# Designing a helical minibinder against a Sulfurimonas porin

How does a small helical protein hold a surface that is greasy in the middle and charged at the edge? That was the problem posed by this porin family protein from Sulfurimonas, where strands rich in aromatic and aliphatic side chains lay beside glutamate-bearing loops. Nobody made or assayed these binders; every structure and outcome was computed.

The target sequence: MTKQLSALTLASILSASAALANEEVANTNENKETFHHKEEKVYVVAKGLMTNGDTIQEGEASVKGKNGKGFGIDLGYRTGTGVNFEIDYAYTELDVTETTPTEETHATGKYHSFSFDLLYAYHLNEPFAIFAKAGYEYEKEKINTLGVDKSDTGFLYGAGFEYELKENLAFIFEYEDSTIDGPKGYTLAAGLVIGLDVLP

The 77-residue starting binder: FRRELLRLFRQFMQQIVENGMTQEEQQQLYQLRQEARKRGGTPEDKQRIQQVYEQYSQRGRKYIIQFMQQVLQLAQQ

Folding the sequences together gives this model.
Amino acid sequence: MTKQLSALTLASILSASAALANEEVANTNENKETFHHKEEKVYVVAKGLMTNGDTIQEGEASVKGKNGKGFGIDLGYRTGTGVNFEIDYAYTELDVTETTPTEETHATGKYHSFSFDLLYAYHLNEPFAIFAKAGYEYEKEKINTLGVDKSDTGFLYGAGFEYELKENLAFIFEYEDSTIDGPKGYTLAAGLVIGLDVLP
Amino acid sequence: FRRELLRLFRQFMQQIVENGMTQEEQQQLYQLRQEARKRGGTPEDKQRIQQVYEQYSQRGRKYIIQFMQQVLQLAQQ
């Protein structure tokens, strides 16, 4: 159920972005190409994360997360066609509260996520692009006080934007969620994309 | 939270599309990129492109900062 709400949010972001892209095309000179793809490039993303938290049920216990924060490092390859491939790593810590019929336990959840992602970027103008991403995610969850130490896999999906500040340097903002159940919830990220001049 | 974030993002997109870069700047960049592609991206081409970036990037940065401030304020509620 929570994942359906995230999918609606992603669809809404993509729909609004598409509508604005169509408006941009209508407002520009019809004699020009209105959509551009950046050249082939290897890049690194360094980003800060925050998570919204979620509530899940584990038997008779309710597990709620909040105040999630962390960082992410991604390595990506922009093909020059609008499609990118990424390998992402993220670390997140959040406050976790487990509530049973008889007691309430507070703990810290620690999450390591690895994913392989496909992105499609669409330029609304020269410096500004919106994108969608989807991928396969491996996540390790550790909540020592609750005795949780498990791994799971699933699919991640997200959307965001990039704004080019100078050659090989862009600002990035992302919204991301996953099919993996847990108290972490969806993620907001902001950071920098750093192009690497390593291709011939 | 999500509904308000989407509203903020829509406002941000409209501002940066409408006001972040003029049509003249877009046309100038388009021409410079076409010329750079023909020449393989010389250092001179990179300089010209960077100069156009400097012309509009201050406006784009302002909208990004405003958006991030609004997102952070929303997250603190």

Each variant was built on, and compared with, the best design so far, called the parent. All mutations were in the binder.

## p.Ser57Arg and p.Arg61Tyr

In helix 3, Ser57 grazed target Tyr163 and Leu165, and Arg61 grazed Leu165. Following these mutations, the binder was predicted to bind much more strongly, and it became the parent.

The pose shifted. Arg57 formed salt bridges with target Glu126 and Glu164, while Tyr61 packed against Tyr163 and Leu165 and hydrogen-bonded to the latter's backbone. Charge pairing and ring packing both plausibly helped, though their shares could not be separated.

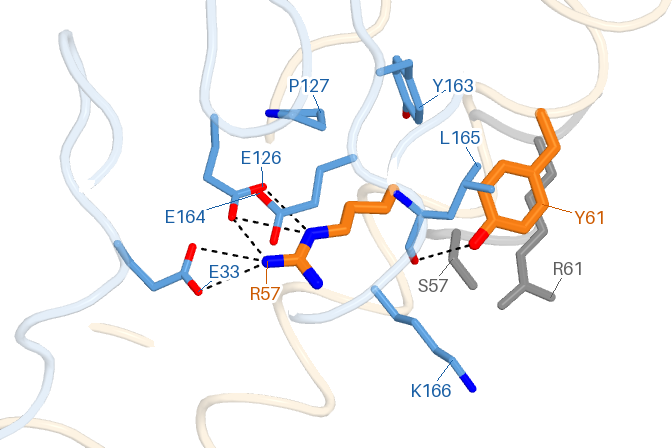
p.Ser57Arg and p.Arg61Tyr near target Glu126, Tyr163, Glu164 and Leu165, with old side chains gray, new ones orange and target residues blue. These views use one predicted model apiece and draw its polar contacts as dashes; a bond that most other predictions lack is treated as absent in the text.

## p.Arg2Pro

Arg2, in the opening loop, hydrogen-bonded to target Tyr175 and lay against Tyr186. What this mutation did, basically, was boost predicted binding, so it was kept.

Pro2 rested on target Thr9 and Tyr186. A rigid, uncharged ring may have suited this spot better than a flexible cation.

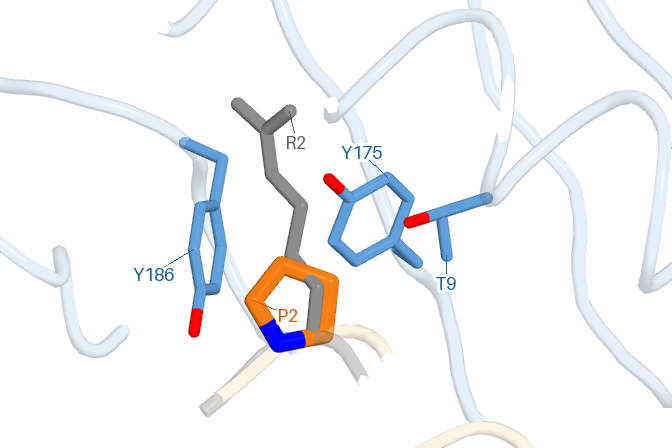
p.Arg2Pro with target Thr9, Tyr175 and Tyr186.

## p.Phe1Tyr and p.Val17Asn

Phe1, at the binder's tip, brushed target Tyr186, and Val17 in helix 1 brushed Glu24, Leu124 and Asn125. The predicted change in binding was a large decrease, and the parent stayed.

Tyr1 packed against target Tyr186, but binder Pro2 lost that contact, and Asn17 only skimmed Glu24. These small changes did not readily explain so large a loss.

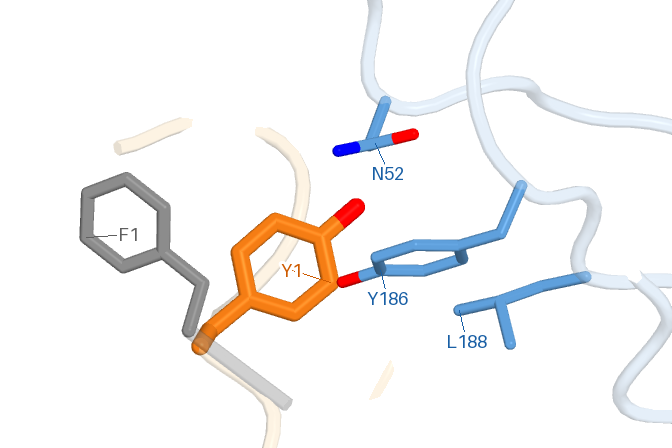
p.Phe1Tyr with target Asn52, Tyr186 and Leu188.

## p.Tyr61Trp and p.Leu72His

Along helix 3, Tyr61 held target Tyr163 and Leu165, and Leu72 touched Met50. With both replaced, the modelled binder bound far more weakly and was dropped.

In a shifted pose, Trp61 lay against target Phe171 instead, and His72 had no lasting partner. Either the bulkier ring or the loss of a nonpolar contact could have been responsible.

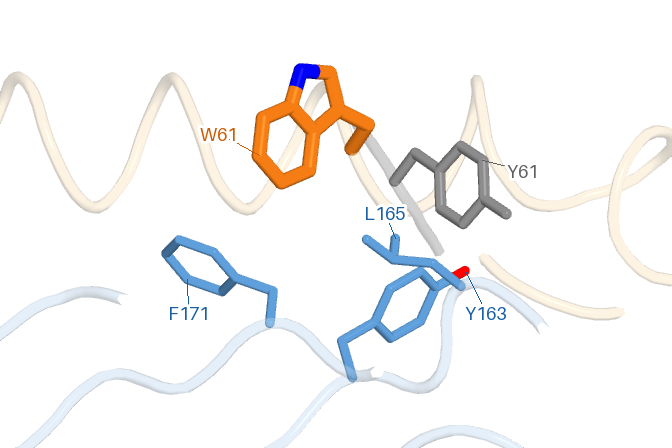
p.Tyr61Trp with target Tyr163, Leu165 and Phe171.

## p.Met13Asn and p.Phe67Leu

Met13 in helix 1 contacted target Ser17, Leu20 and Phe128, while Phe67 in helix 3 sat on Phe161 and Phe173. What the pair did was sharply reduce predicted binding, and it was discarded.

The variant could not be placed reliably, leaving no contacts to interpret. A polar amide facing greasy residues was one suspect, the missing ring another.

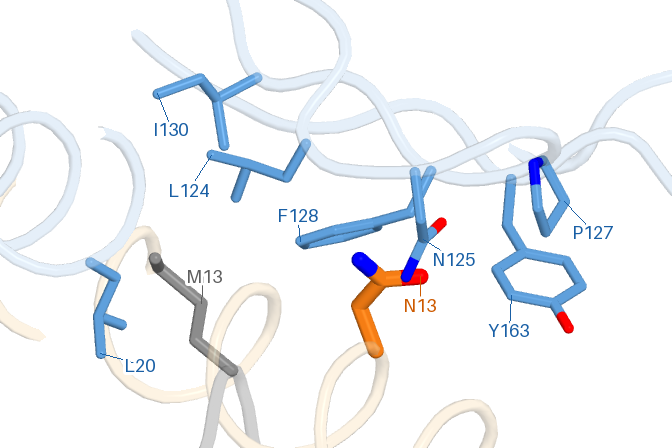
p.Met13Asn, laid onto the parent's pose, with target Leu20, Leu124, Phe128 and Ile130.

## p.Tyr61Arg and p.Val71Gly

Here Tyr61, the partner of target Tyr163 and Leu165, was changed along with Val71, which touched Phe173 from the same helix. The computed effect on binding was a steep fall, so the parent remained.

The binder moved, Arg61 kept only packing with target Leu165, and Gly71 held nothing steadily. Both mutations removed nonpolar contact, and glycine may also have loosened the helix.

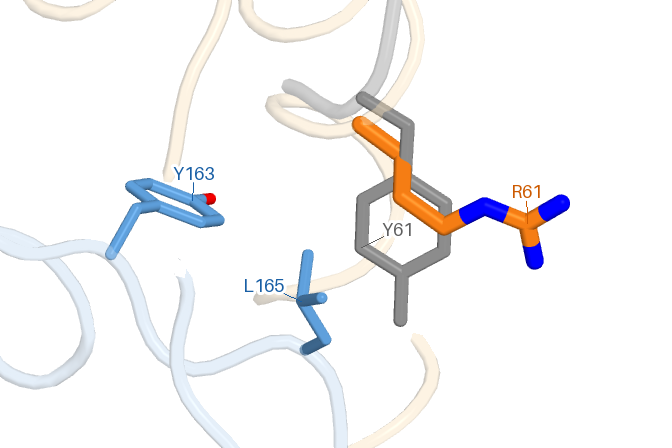
p.Tyr61Arg with target Tyr163 and Leu165.

## p.Tyr56His

Tyr56 in helix 3 hydrogen-bonded to target Asn125 and packed against it and Pro127. After this mutation, the binder was expected to bind more weakly, and it was set aside.

His56 turned to target Tyr163, packing and hydrogen-bonding there, while the pose shifted and binder Pro2, Phe9 and Met13 each lost a contact. The smaller ring may have favored a poorer overall seating.

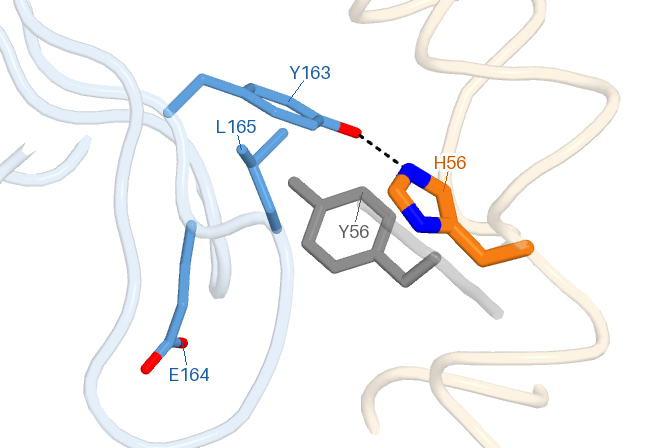
p.Tyr56His with target Tyr163, Glu164 and Leu165.

## p.Arg57Ser and p.Met68Leu

Arg57 bridged target Glu126 and Glu164, and Met68, further along helix 3, covered Phe171, Phe173 and Ala190. What these mutations did was cut predicted binding heavily, and neither was retained.

The pose changed, Ser57 found no stable partner, and Leu68 reached only target Phe171. This fitted a role for arginine at the acidic edge, although the reduced packing at position 68 might also have mattered.

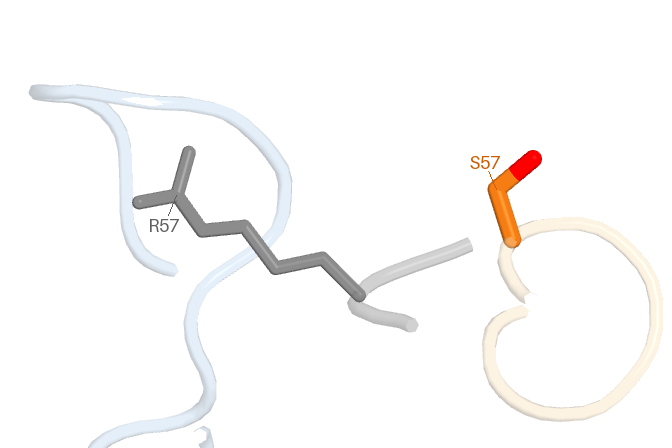
p.Arg57Ser, with no target residue close enough to be drawn.

## p.Phe9Arg

Phe9 in helix 1 lay against target Ile13 and Phe161. The predicted result of replacing it was a large drop in binding, and the parent stood.

Arg9 made no persistent contact, and the binder shifted, losing neighboring packing as well. This hydrophobic patch probably offered a charge nothing in return for shedding its water.

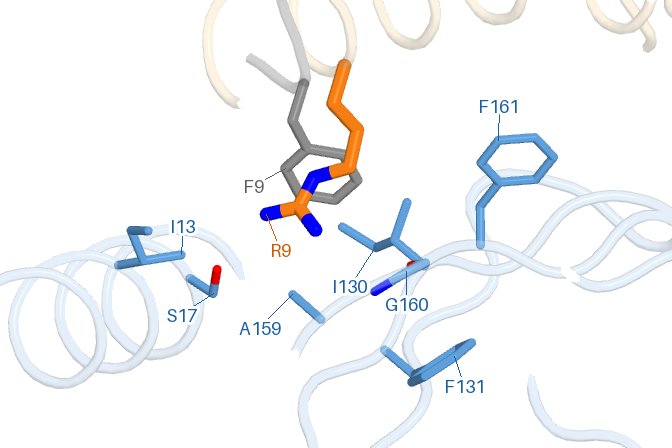
p.Phe9Arg with target Ile13, Ile130 and Phe161.

## p.Arg10Met

Next along helix 1, Arg10 rested on target Ala16. Following this mutation, the model bound more strongly and became the parent.

Met10 touched the same alanine, presumably a better match for an uncharged chain. Contacts also rearranged farther away: binder Met21 gained target Pro127, while binder Tyr56 let go of Asn125 and Pro127. Those Tyr56 contacts thus appeared dispensable.

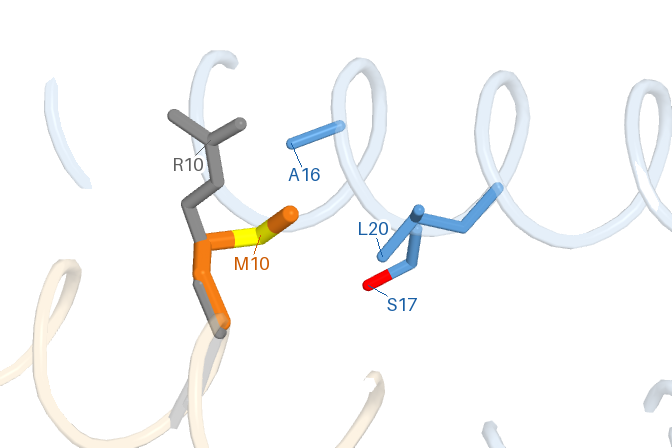
p.Arg10Met with target Ala16, Ser17 and Leu20.

## p.Leu5Tyr and p.Gln50Arg

Leu5 in helix 1 touched target Tyr175, whereas Gln50 in helix 3 had no steady partner. What the two mutations did was raise predicted binding, and both were carried forward.

Tyr5 packed against target Leu188, and binder Ala75 gained Met50, though binder Phe1 lost its packing. Arg50 made no regular contact. The new ring was the more visible explanation, but an indirect effect of the added charge remained possible.

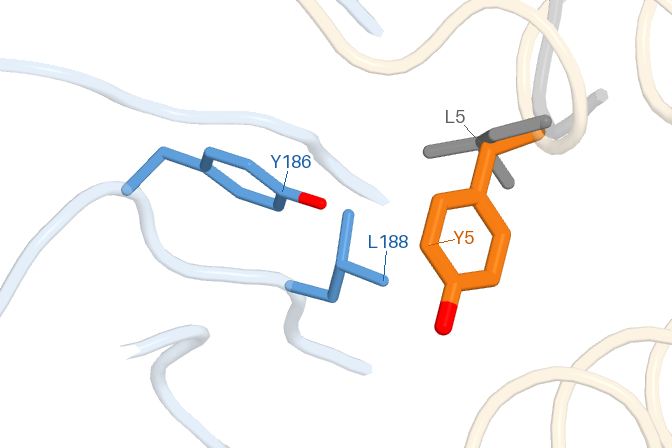
p.Leu5Tyr with target Tyr186 and Leu188.

## p.Met13Phe and p.Tyr61Phe

Met13 now touched target Phe128, and Tyr61 still packed against Tyr163 and Leu165, with its backbone hydrogen bond to the latter. The predicted change in binding was essentially none, so the parent was kept.

Phe13 spread across target Leu20, Leu124, Phe128 and Ile130. Phe61 preserved the packing without the hydrogen bond. Either both swaps were tolerated, or a gain offset a loss.

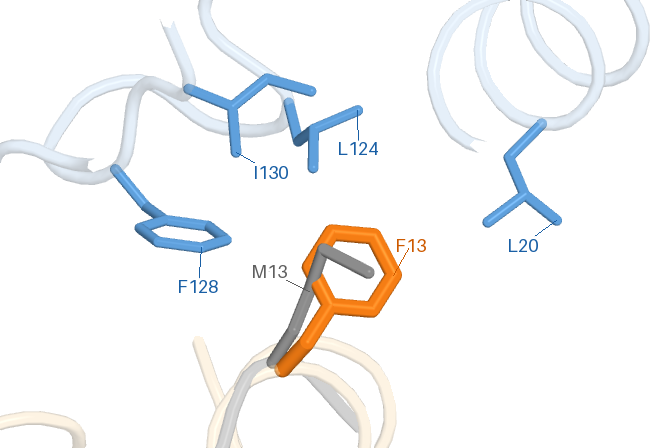
p.Met13Phe with target Leu20, Leu124, Phe128 and Ile130.

## p.Tyr5Val and p.Phe67Leu

Tyr5 leaned on target Leu188, and Phe67 on Phe161 and Phe173. With these mutations, the binder was predicted to bind less well and was not adopted.

Val5 reached target Tyr175, Tyr186 and Leu188, and Leu67 added Phe171, so a shortage of partners was no explanation. Perhaps rings packed better here. Because Leu67 allowed a pose this time, suspicion for the earlier lost pose leaned toward Asn13, although the parents differed.

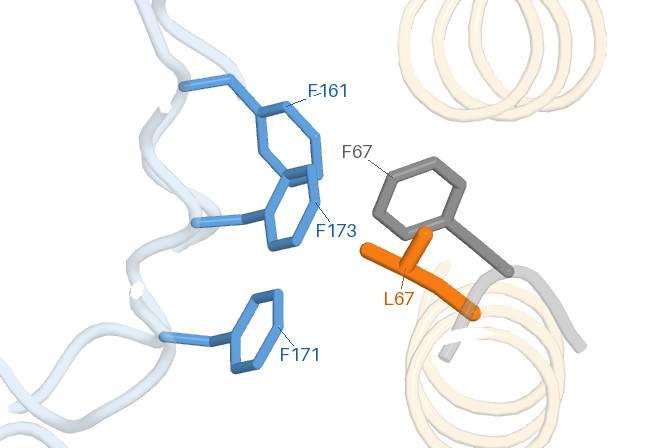
p.Phe67Leu with target Phe161, Phe171 and Phe173.

## p.Met13Ala and p.Tyr53Lys

Met13 contacted target Phe128, while Tyr53 in helix 3 packed against Glu126, Pro127 and Glu164, hydrogen-bonding to the last. What this pair did was lower computed binding, leaving the parent in place.

Ala13 still touched target Phe128. Lys53 made a salt bridge with Glu126 but gave up Pro127 and Glu164. The ion pair apparently could not repay the loss of the ring, the methionine's bulk, or both.

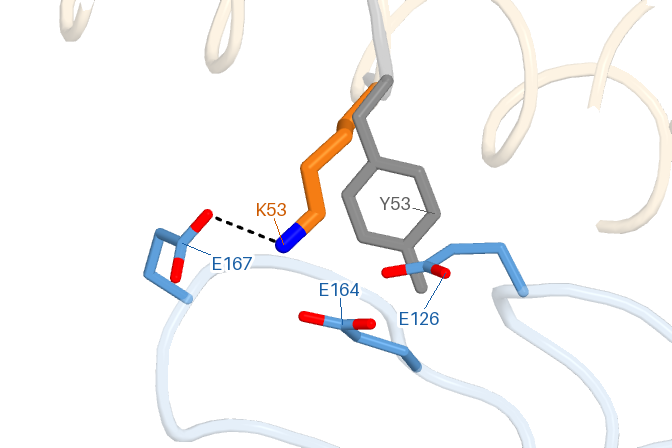
p.Tyr53Lys with target Glu126, Glu164 and Glu167.

## p.Met21Tyr and p.Leu29Lys

Met21, in the loop after helix 1, lay along target Asn125, Glu126 and Pro127, with its backbone hydrogen-bonded to Asn125. Leu29 in helix 2 grazed Glu126. The predicted effect on binding was a decrease, and the parent was retained.

Tyr21 lost target Asn125. Lys29 paired with Glu126, but binder Arg33 lost its own bridge to that glutamate, suggesting that the lysine merely displaced an existing partner.

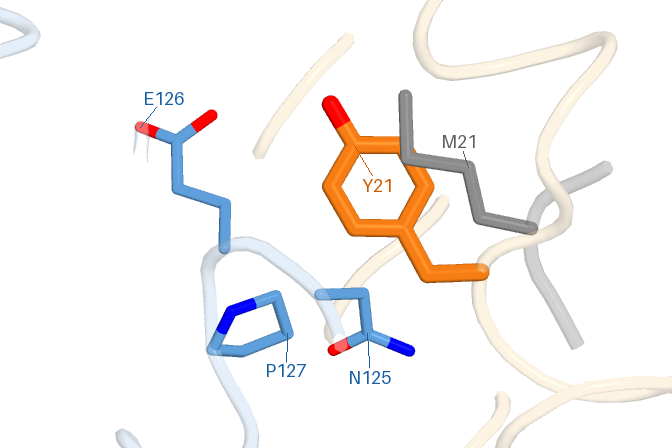
p.Met21Tyr with target Asn125, Glu126 and Pro127.

## The resulting design

The best design carried p.Arg2Pro, p.Leu5Tyr, p.Arg10Met, p.Gln50Arg, p.Ser57Arg and p.Arg61Tyr. It was predicted to bind far better than the start, with a confidently modelled interface.

Its sequence: FPREYLRLFMQFMQQIVENGMTQEEQQQLYQLRQEARKRGGTPEDKQRIRQVYEQYRQRGYKYIIQFMQQVLQLAQQ

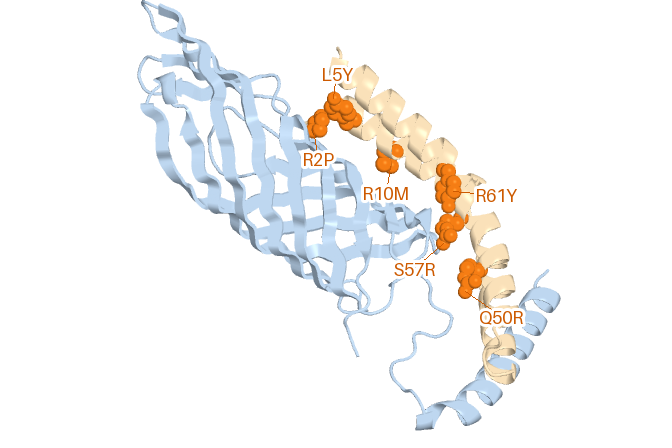
The whole final complex, with the target pale blue, the binder pale orange and the side chains that differ from the start as orange spheres.

## What the target asked of a binder

On the strands, the predictions favored broad hydrophobic cover. Binder Phe9, Phe12, Met13 and Ile16 together covered target Phe128, Phe161 and Tyr163, while binder Ile64, Phe67, Met68 and Val71 extended that cover over target Phe171 and Phe173. Near the binder's N-terminus, they favored uncharged residues at positions 2 and 10 and, less certainly, tyrosine at 5.

At the acidic edge, they favored binder Arg33 facing target Glu126, binder Arg57 facing Glu164, and binder Tyr53 against both. Position 61 seemed best served by tyrosine, or possibly phenylalanine, against target Tyr163 and Leu165.

The clearest things to avoid were arginine at binder position 9 and histidine at 56, each tested alone. Paired mutations also cautioned against polar or much smaller side chains on the hydrophobic face, tryptophan at 61, and extra lysines aimed at a glutamate that already had a partner.